Tuning a minibinder against a bacterial Aha1-like protein

The target was a protein from Bacilli containing an Activator of Hsp90 ATPase homologue 1/2-like C-terminal domain.

Its sequence, possibly a single domain of the full protein: MLATIKKLNDVPVAVFEREMKHSPKEVWDYLTENDKLKQWFSELEVKSLEKGGHILFDFQDGNYEKMEILDVKMEEVLEFVWPPKNTVRFELNDKDGHCQLIFKQFLYEITEHTAKDLAGWHVCLQVIETLLNGEEVKDRKASWERVYPKYVEVVKPYLTASI

The starting design, a three-helix minibinder of 69 residues: MELTPEEEELLEKERQIRLLAFSVFPPGFPTPEDIAKYREIHKKMLEYLEKNPDATYEDFKEFFKKLIQ

Predicted starting complex, target first:
């Protein structure tokens, strides 16, 4: 249930895995259609869904961050910059009509705030599944507070000289 | 329109400050209280940059740590 950190080509990668009783297309629509995306991640807006396109991150003060899309394979892969220095990747696999969702964050930079971010993604993935099931999202902040200390422990061995 | 190297450097520092300040709460669905805290920290970090124009990303991270302690 918690993400695990693996090394891929000497880069620490946080790997989340979820099994969803929904098709890869249904899951893909929640990643890429703005009216669905904003139901689980309110700051994001897809502007051009293609390699070299971008997703906007809304700071809600008139400023935005353009996050470059690094890879798109329709209904299979979405990868984009996760600022300031990381990247995130969604991989969707069809398992007999159900979706195996693998989410990866490539941790080119690990800070004391990394655990907050990973706990945030943990809750985001729960929210996507809840919405796909047609259920109400309840007390998102409390869910985050329950998992955050666990992600502090997950990240702790990887905090180095950057602390 | 082309920016000078000096203008590009300043924009990058402002970007770094924004990203640090916004990290005070988890991603997705910030509350009005979260946004107010972001704005307060963001303002203080911009003031720091104004007084310390040669500050680096490492300096911003150190100052940010002091603000949130």

The target's site mixed aromatic residues and prolines, including F41, F57, F59, W82, P83 and P84, with acidic residues such as E43, D61, E65 and E109. All structures and binding effects described here were computed, not measured. Each mutant was built from the best design so far and compared with it.

The first mutation, R15→A, removed an arginine in the binder's first helix that formed a salt bridge with target E65. Against the starting design, it lost heavily on predicted affinity. Alanine hardly reached E65, so losing the charge pair and its packing was the likely cause.

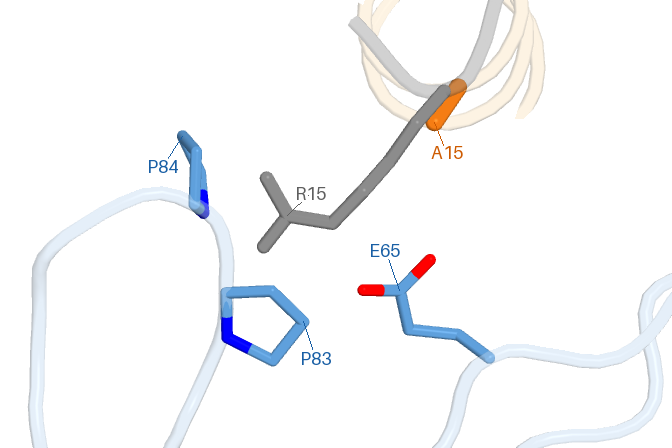
R15→A near target E65, P83 and P84, with the old side chain gray, the new one orange and target residues blue. Dashes in these pictures mark polar contacts in a single prediction; the text counts only contacts that most of the models share.

One turn along, R18→K replaced an arginine resting on target F59 and N63. The predicted consequence was weaker binding. Lysine kept both neighbors and the positive charge, so the contacts left this unexplained, though arginine's flat end may suit that surface better.

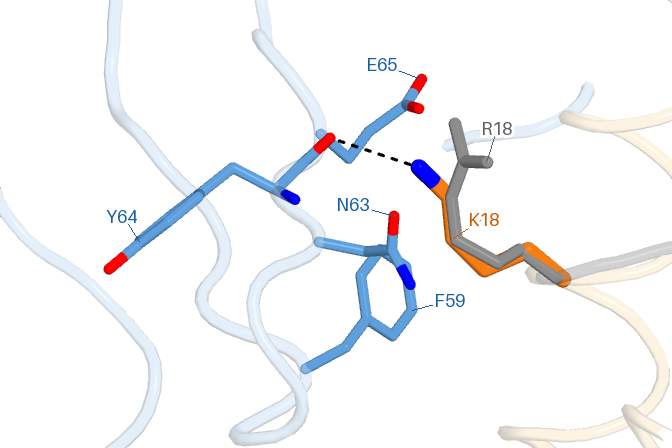
R18→K beside target F59 and N63.

F64→L changed a third-helix residue that had no lasting contact with the target. With leucine there, modelled binding appeared enhanced, and the mutation was carried forward. Leucine only grazed target H113, but binder V24, P27 and Y57 gained packing against target H113, W82 and P84, respectively. The smaller side chain may have let the binder settle more closely.

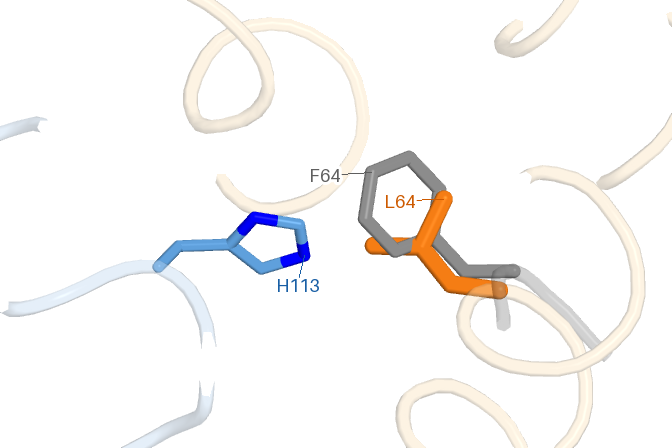
F64→L near target H113.

The next mutant combined V24→L and F29→Q. Binder V24, in the first helix, touched target H113 and made a backbone hydrogen bond to K116, while F29, in the following loop, lay against target Q39, W40, S42 and R140. Predicted affinity came back flat, and neither was kept. Leucine still met H113 but lost the K116 bond, and glutamine touched R140 and bonded to Q39's backbone. Binder G28 also lost its hydrogen bond to target E43. Gains and losses may have cancelled.

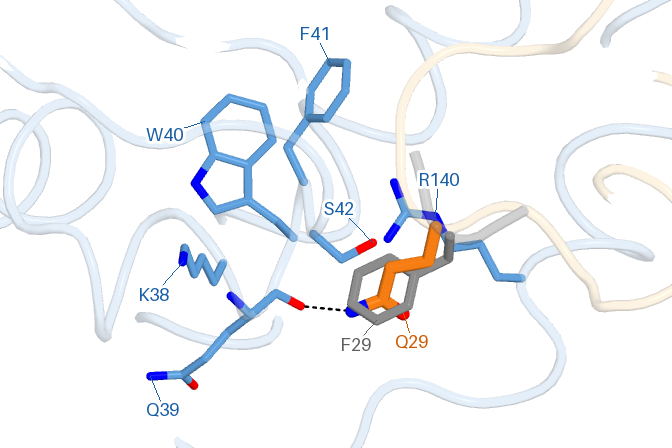
F29→Q among target Q39, W40, S42 and R140.

P27→K replaced a loop proline nestled against target F41, W82, D117 and G120. The prediction flagged a large affinity loss. This mutant could not be placed reliably on the target, leaving its contacts unknown. A long, charged side chain plausibly fitted poorly where a compact, rigid ring had sat.

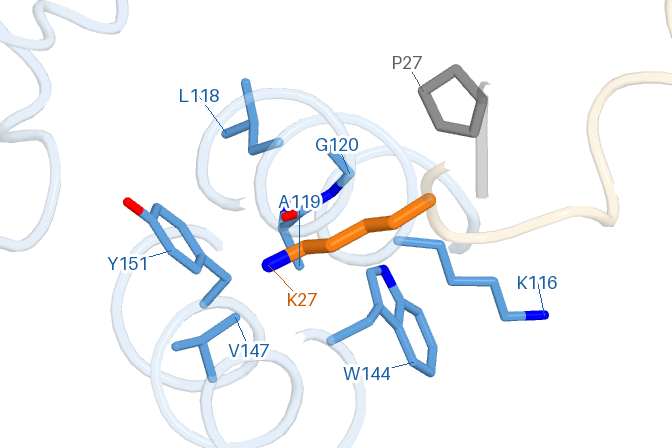
P27→K laid onto the earlier design's pose, near target K116, G120 and W144.

S23→K lengthened a first-helix serine that only brushed target H113. Put simply, the mutant was predicted to bind worse. Lysine hydrogen-bonded to the backbone of target P83 and leaned on P84, but binder G28 lost its bond to target E43. Accommodating lysine may have cost more than its contacts returned.

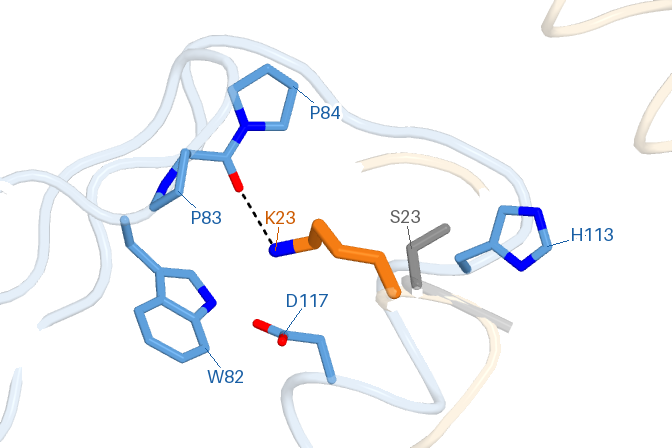
S23→K near target P83, P84 and H113.

R15→Y and P30→I together changed the arginine paired with target E65 and a loop proline resting on target E43. Against the best design so far, this mutant lost by a wide margin on computed affinity. Tyrosine traded the salt bridge for a hydrogen bond, while isoleucine gained a backbone bond to E43 as binder G28 lost its own. The missing charge would fit the R15→A result, though either mutation could have contributed.

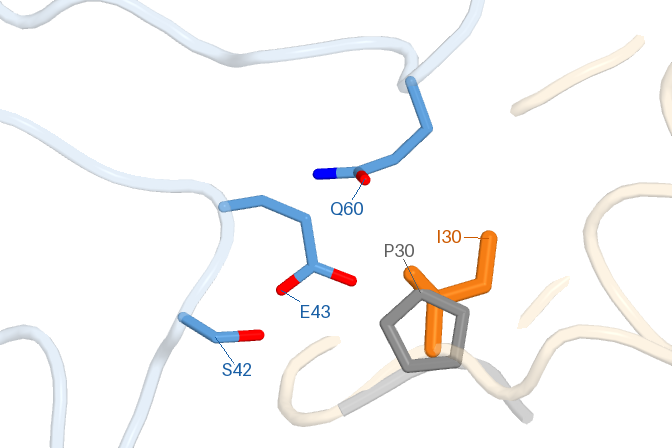
P30→I beside target S42, E43 and Q60.

In the second helix, H42→Y replaced a histidine just within reach of target D61. The predicted result was essentially unchanged binding, so histidine stayed. Tyrosine made equally marginal contact, apparently offering the aspartate nothing new.

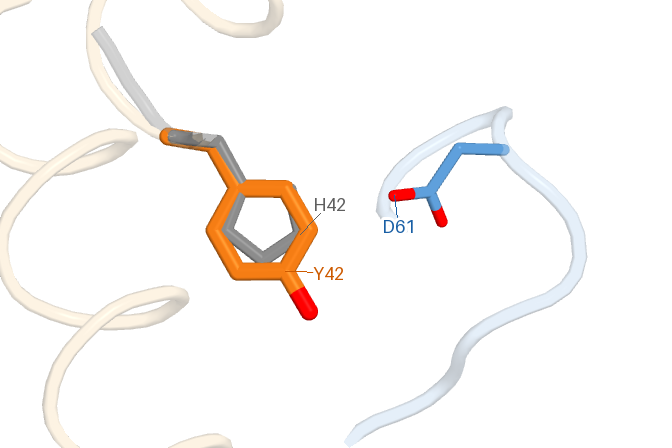
H42→Y near target D61.

Next, H42→R changed that same histidine, while L19→I altered a first-helix leucine lying against target F59, E65, P83 and P84. With both present, binding appeared stronger in the model, and both were carried forward. Isoleucine kept only the proline contacts. Arginine formed a salt bridge with target D61, which binder R39 now also touched. The new charge pair was a plausible explanation, but neither mutation was tested alone.

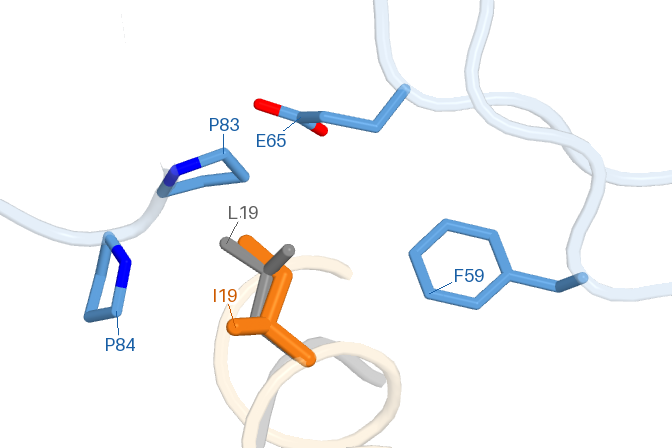
L19→I among target F59, E65, P83 and P84.

F22→L and I35→V shrank a first-helix residue touching target E43, F57 and F59, and a second-helix residue touching target Q60. Predicted affinity went sharply down. Leucine kept the aromatic contacts but lost E43, and valine scarcely reached Q60. Binder G28 also lost its backbone bonds to target S42 and E43, suggesting that the loop had loosened.

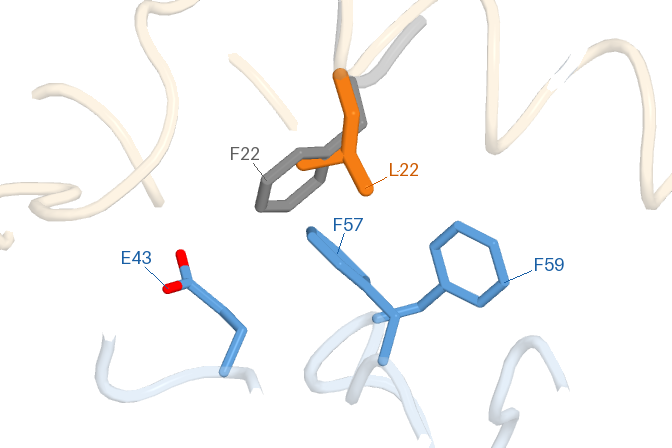
F22→L beside target E43, F57 and F59.

I19→L and F29→H changed the binder residues resting on target P83 and P84, and on S42 and R140, respectively. The calculation signalled little change in affinity, and the pair was set aside. Leucine regained target F59 and E65, while histidine hydrogen-bonded to R140 and the backbone of K38, Q39, W40 and S42. Binder G28 lost its hold on S42, which, along with the cost of stripping water from polar groups, may have offset those gains.

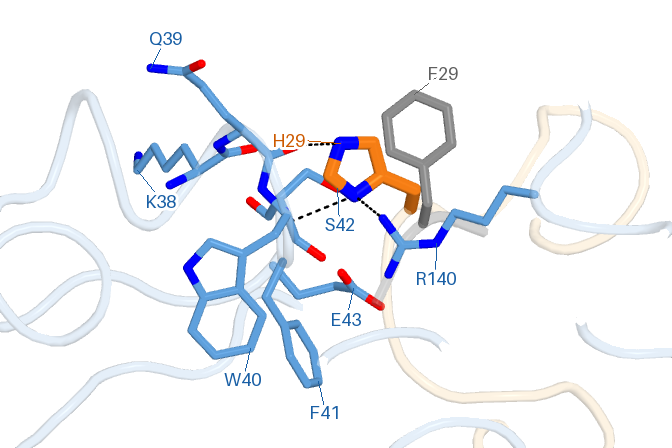
F29→H beside target K38 through E43 and R140.

R18→W and I19→Q replaced the arginine on target F59 and N63 and the isoleucine on target P83 and P84. In short, this mutant was expected to bind far worse. Those contacts persisted, and glutamine added a hydrogen bond to target E65, but binder G28 lost its bonds to target S42 and E43. Removing a positive charge near acidic residues, or setting a polar group against prolines, could each have hurt.

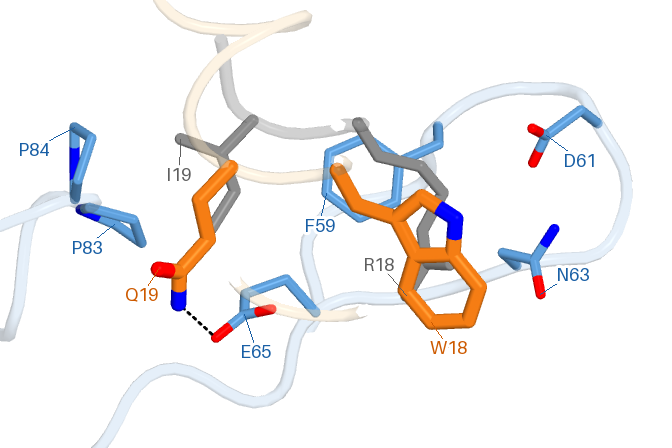
R18→W and I19→Q near target F59, N63, E65, P83 and P84.

P30→G removed the loop proline's ring from beside target E43. It lost to the best design so far on predicted affinity. Glycine only skimmed target E43 and Q60, and binder G28 again lost its bonds to S42 and E43. A more flexible loop probably held that backbone in place less well.

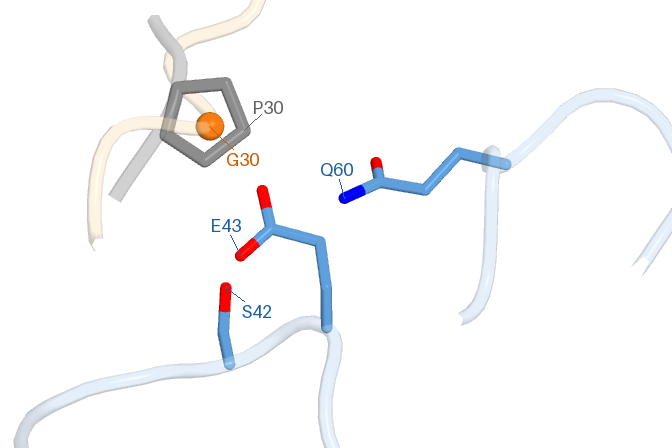
P30→G near target S42, E43 and Q60.

I35→V returned alongside I68→Q, changing the isoleucine on target Q60 and a third-helix isoleucine that grazed target H113. The computed effect was roughly preserved binding, and neither was adopted. Valine stayed against Q60 this time, while glutamine remained peripheral. This pointed toward F22→L as the source of the earlier predicted loss, without isolating it.

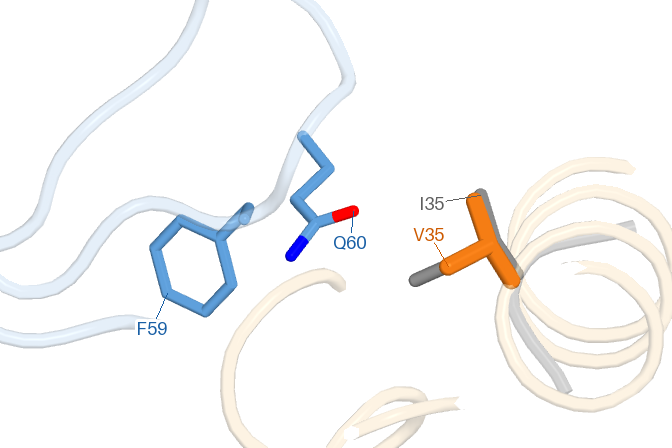
I35→V beside target F59 and Q60.

F22→R replaced the phenylalanine lying against target E43, F57 and F59. With arginine in place, predicted binding improved, and the mutation was kept. Arginine stayed against both rings and added a salt bridge to E43. Unlike leucine, it could apparently satisfy both the aromatic and acidic parts of this patch.

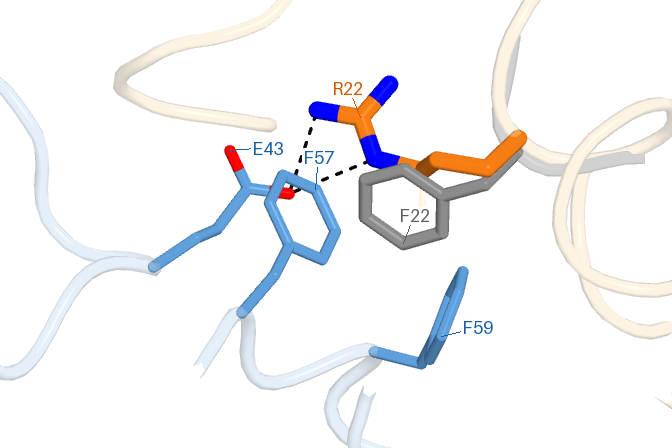
F22→R beside target E43, F57 and F59.

S23→H changed the serine that now lightly touched target H113 and K116. Computed affinity was about level, so serine stayed. Histidine bonded to the backbone of target P83, as lysine had, suggesting that this bond was worth little overall.

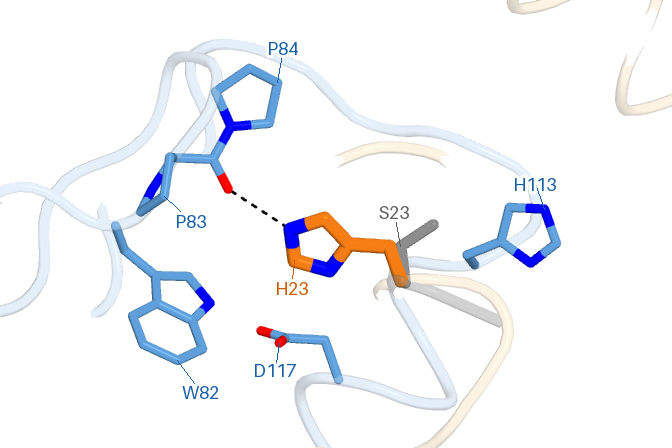
S23→H near target W82, P83, P84 and H113.

The best design overall carried L19→I, F22→R, H42→R and F64→L. It was predicted to bind far better than the start, with a confidently modelled interface.

Its sequence: MELTPEEEELLEKERQIRILARSVFPPGFPTPEDIAKYREIRKKMLEYLEKNPDATYEDFKEFLKKLIQ

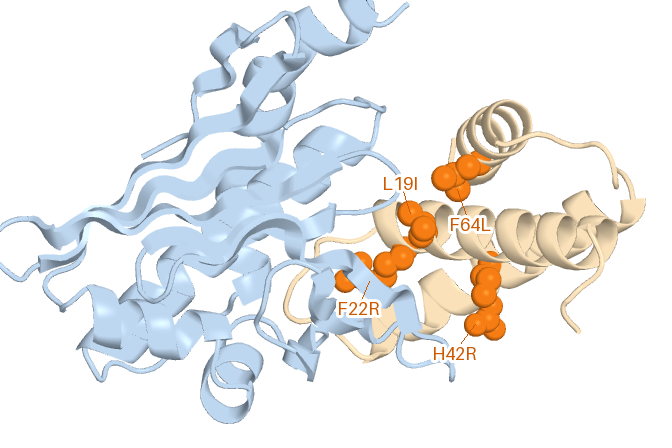
The final complex, with the target pale blue, the binder pale orange and side chains that differ from the start as orange spheres.

For this target, the predictions favored arginines facing the acidic residues: binder R15 with target E65, R22 with E43, and R42 with D61, although R42 was introduced together with I19. They also preferred arginine over lysine at binder position 18 and leucine over phenylalanine at 64. Position 19 appeared suited to isoleucine or leucine against the target's prolines. In the binder's loop, they favored keeping P27 and P30, with the backbone of G28 close to target S42 and E43.

The changes to avoid, by the same predictions, were removing the charge at binder position 15, putting lysine at 23 or 27, placing glycine at 30, and probably shortening 22 to leucine. Mutants with extra hydrogen bonds from 23 or 29 brought no predicted gain. The favored binder paired charges while preserving its packing and the shape of its loop.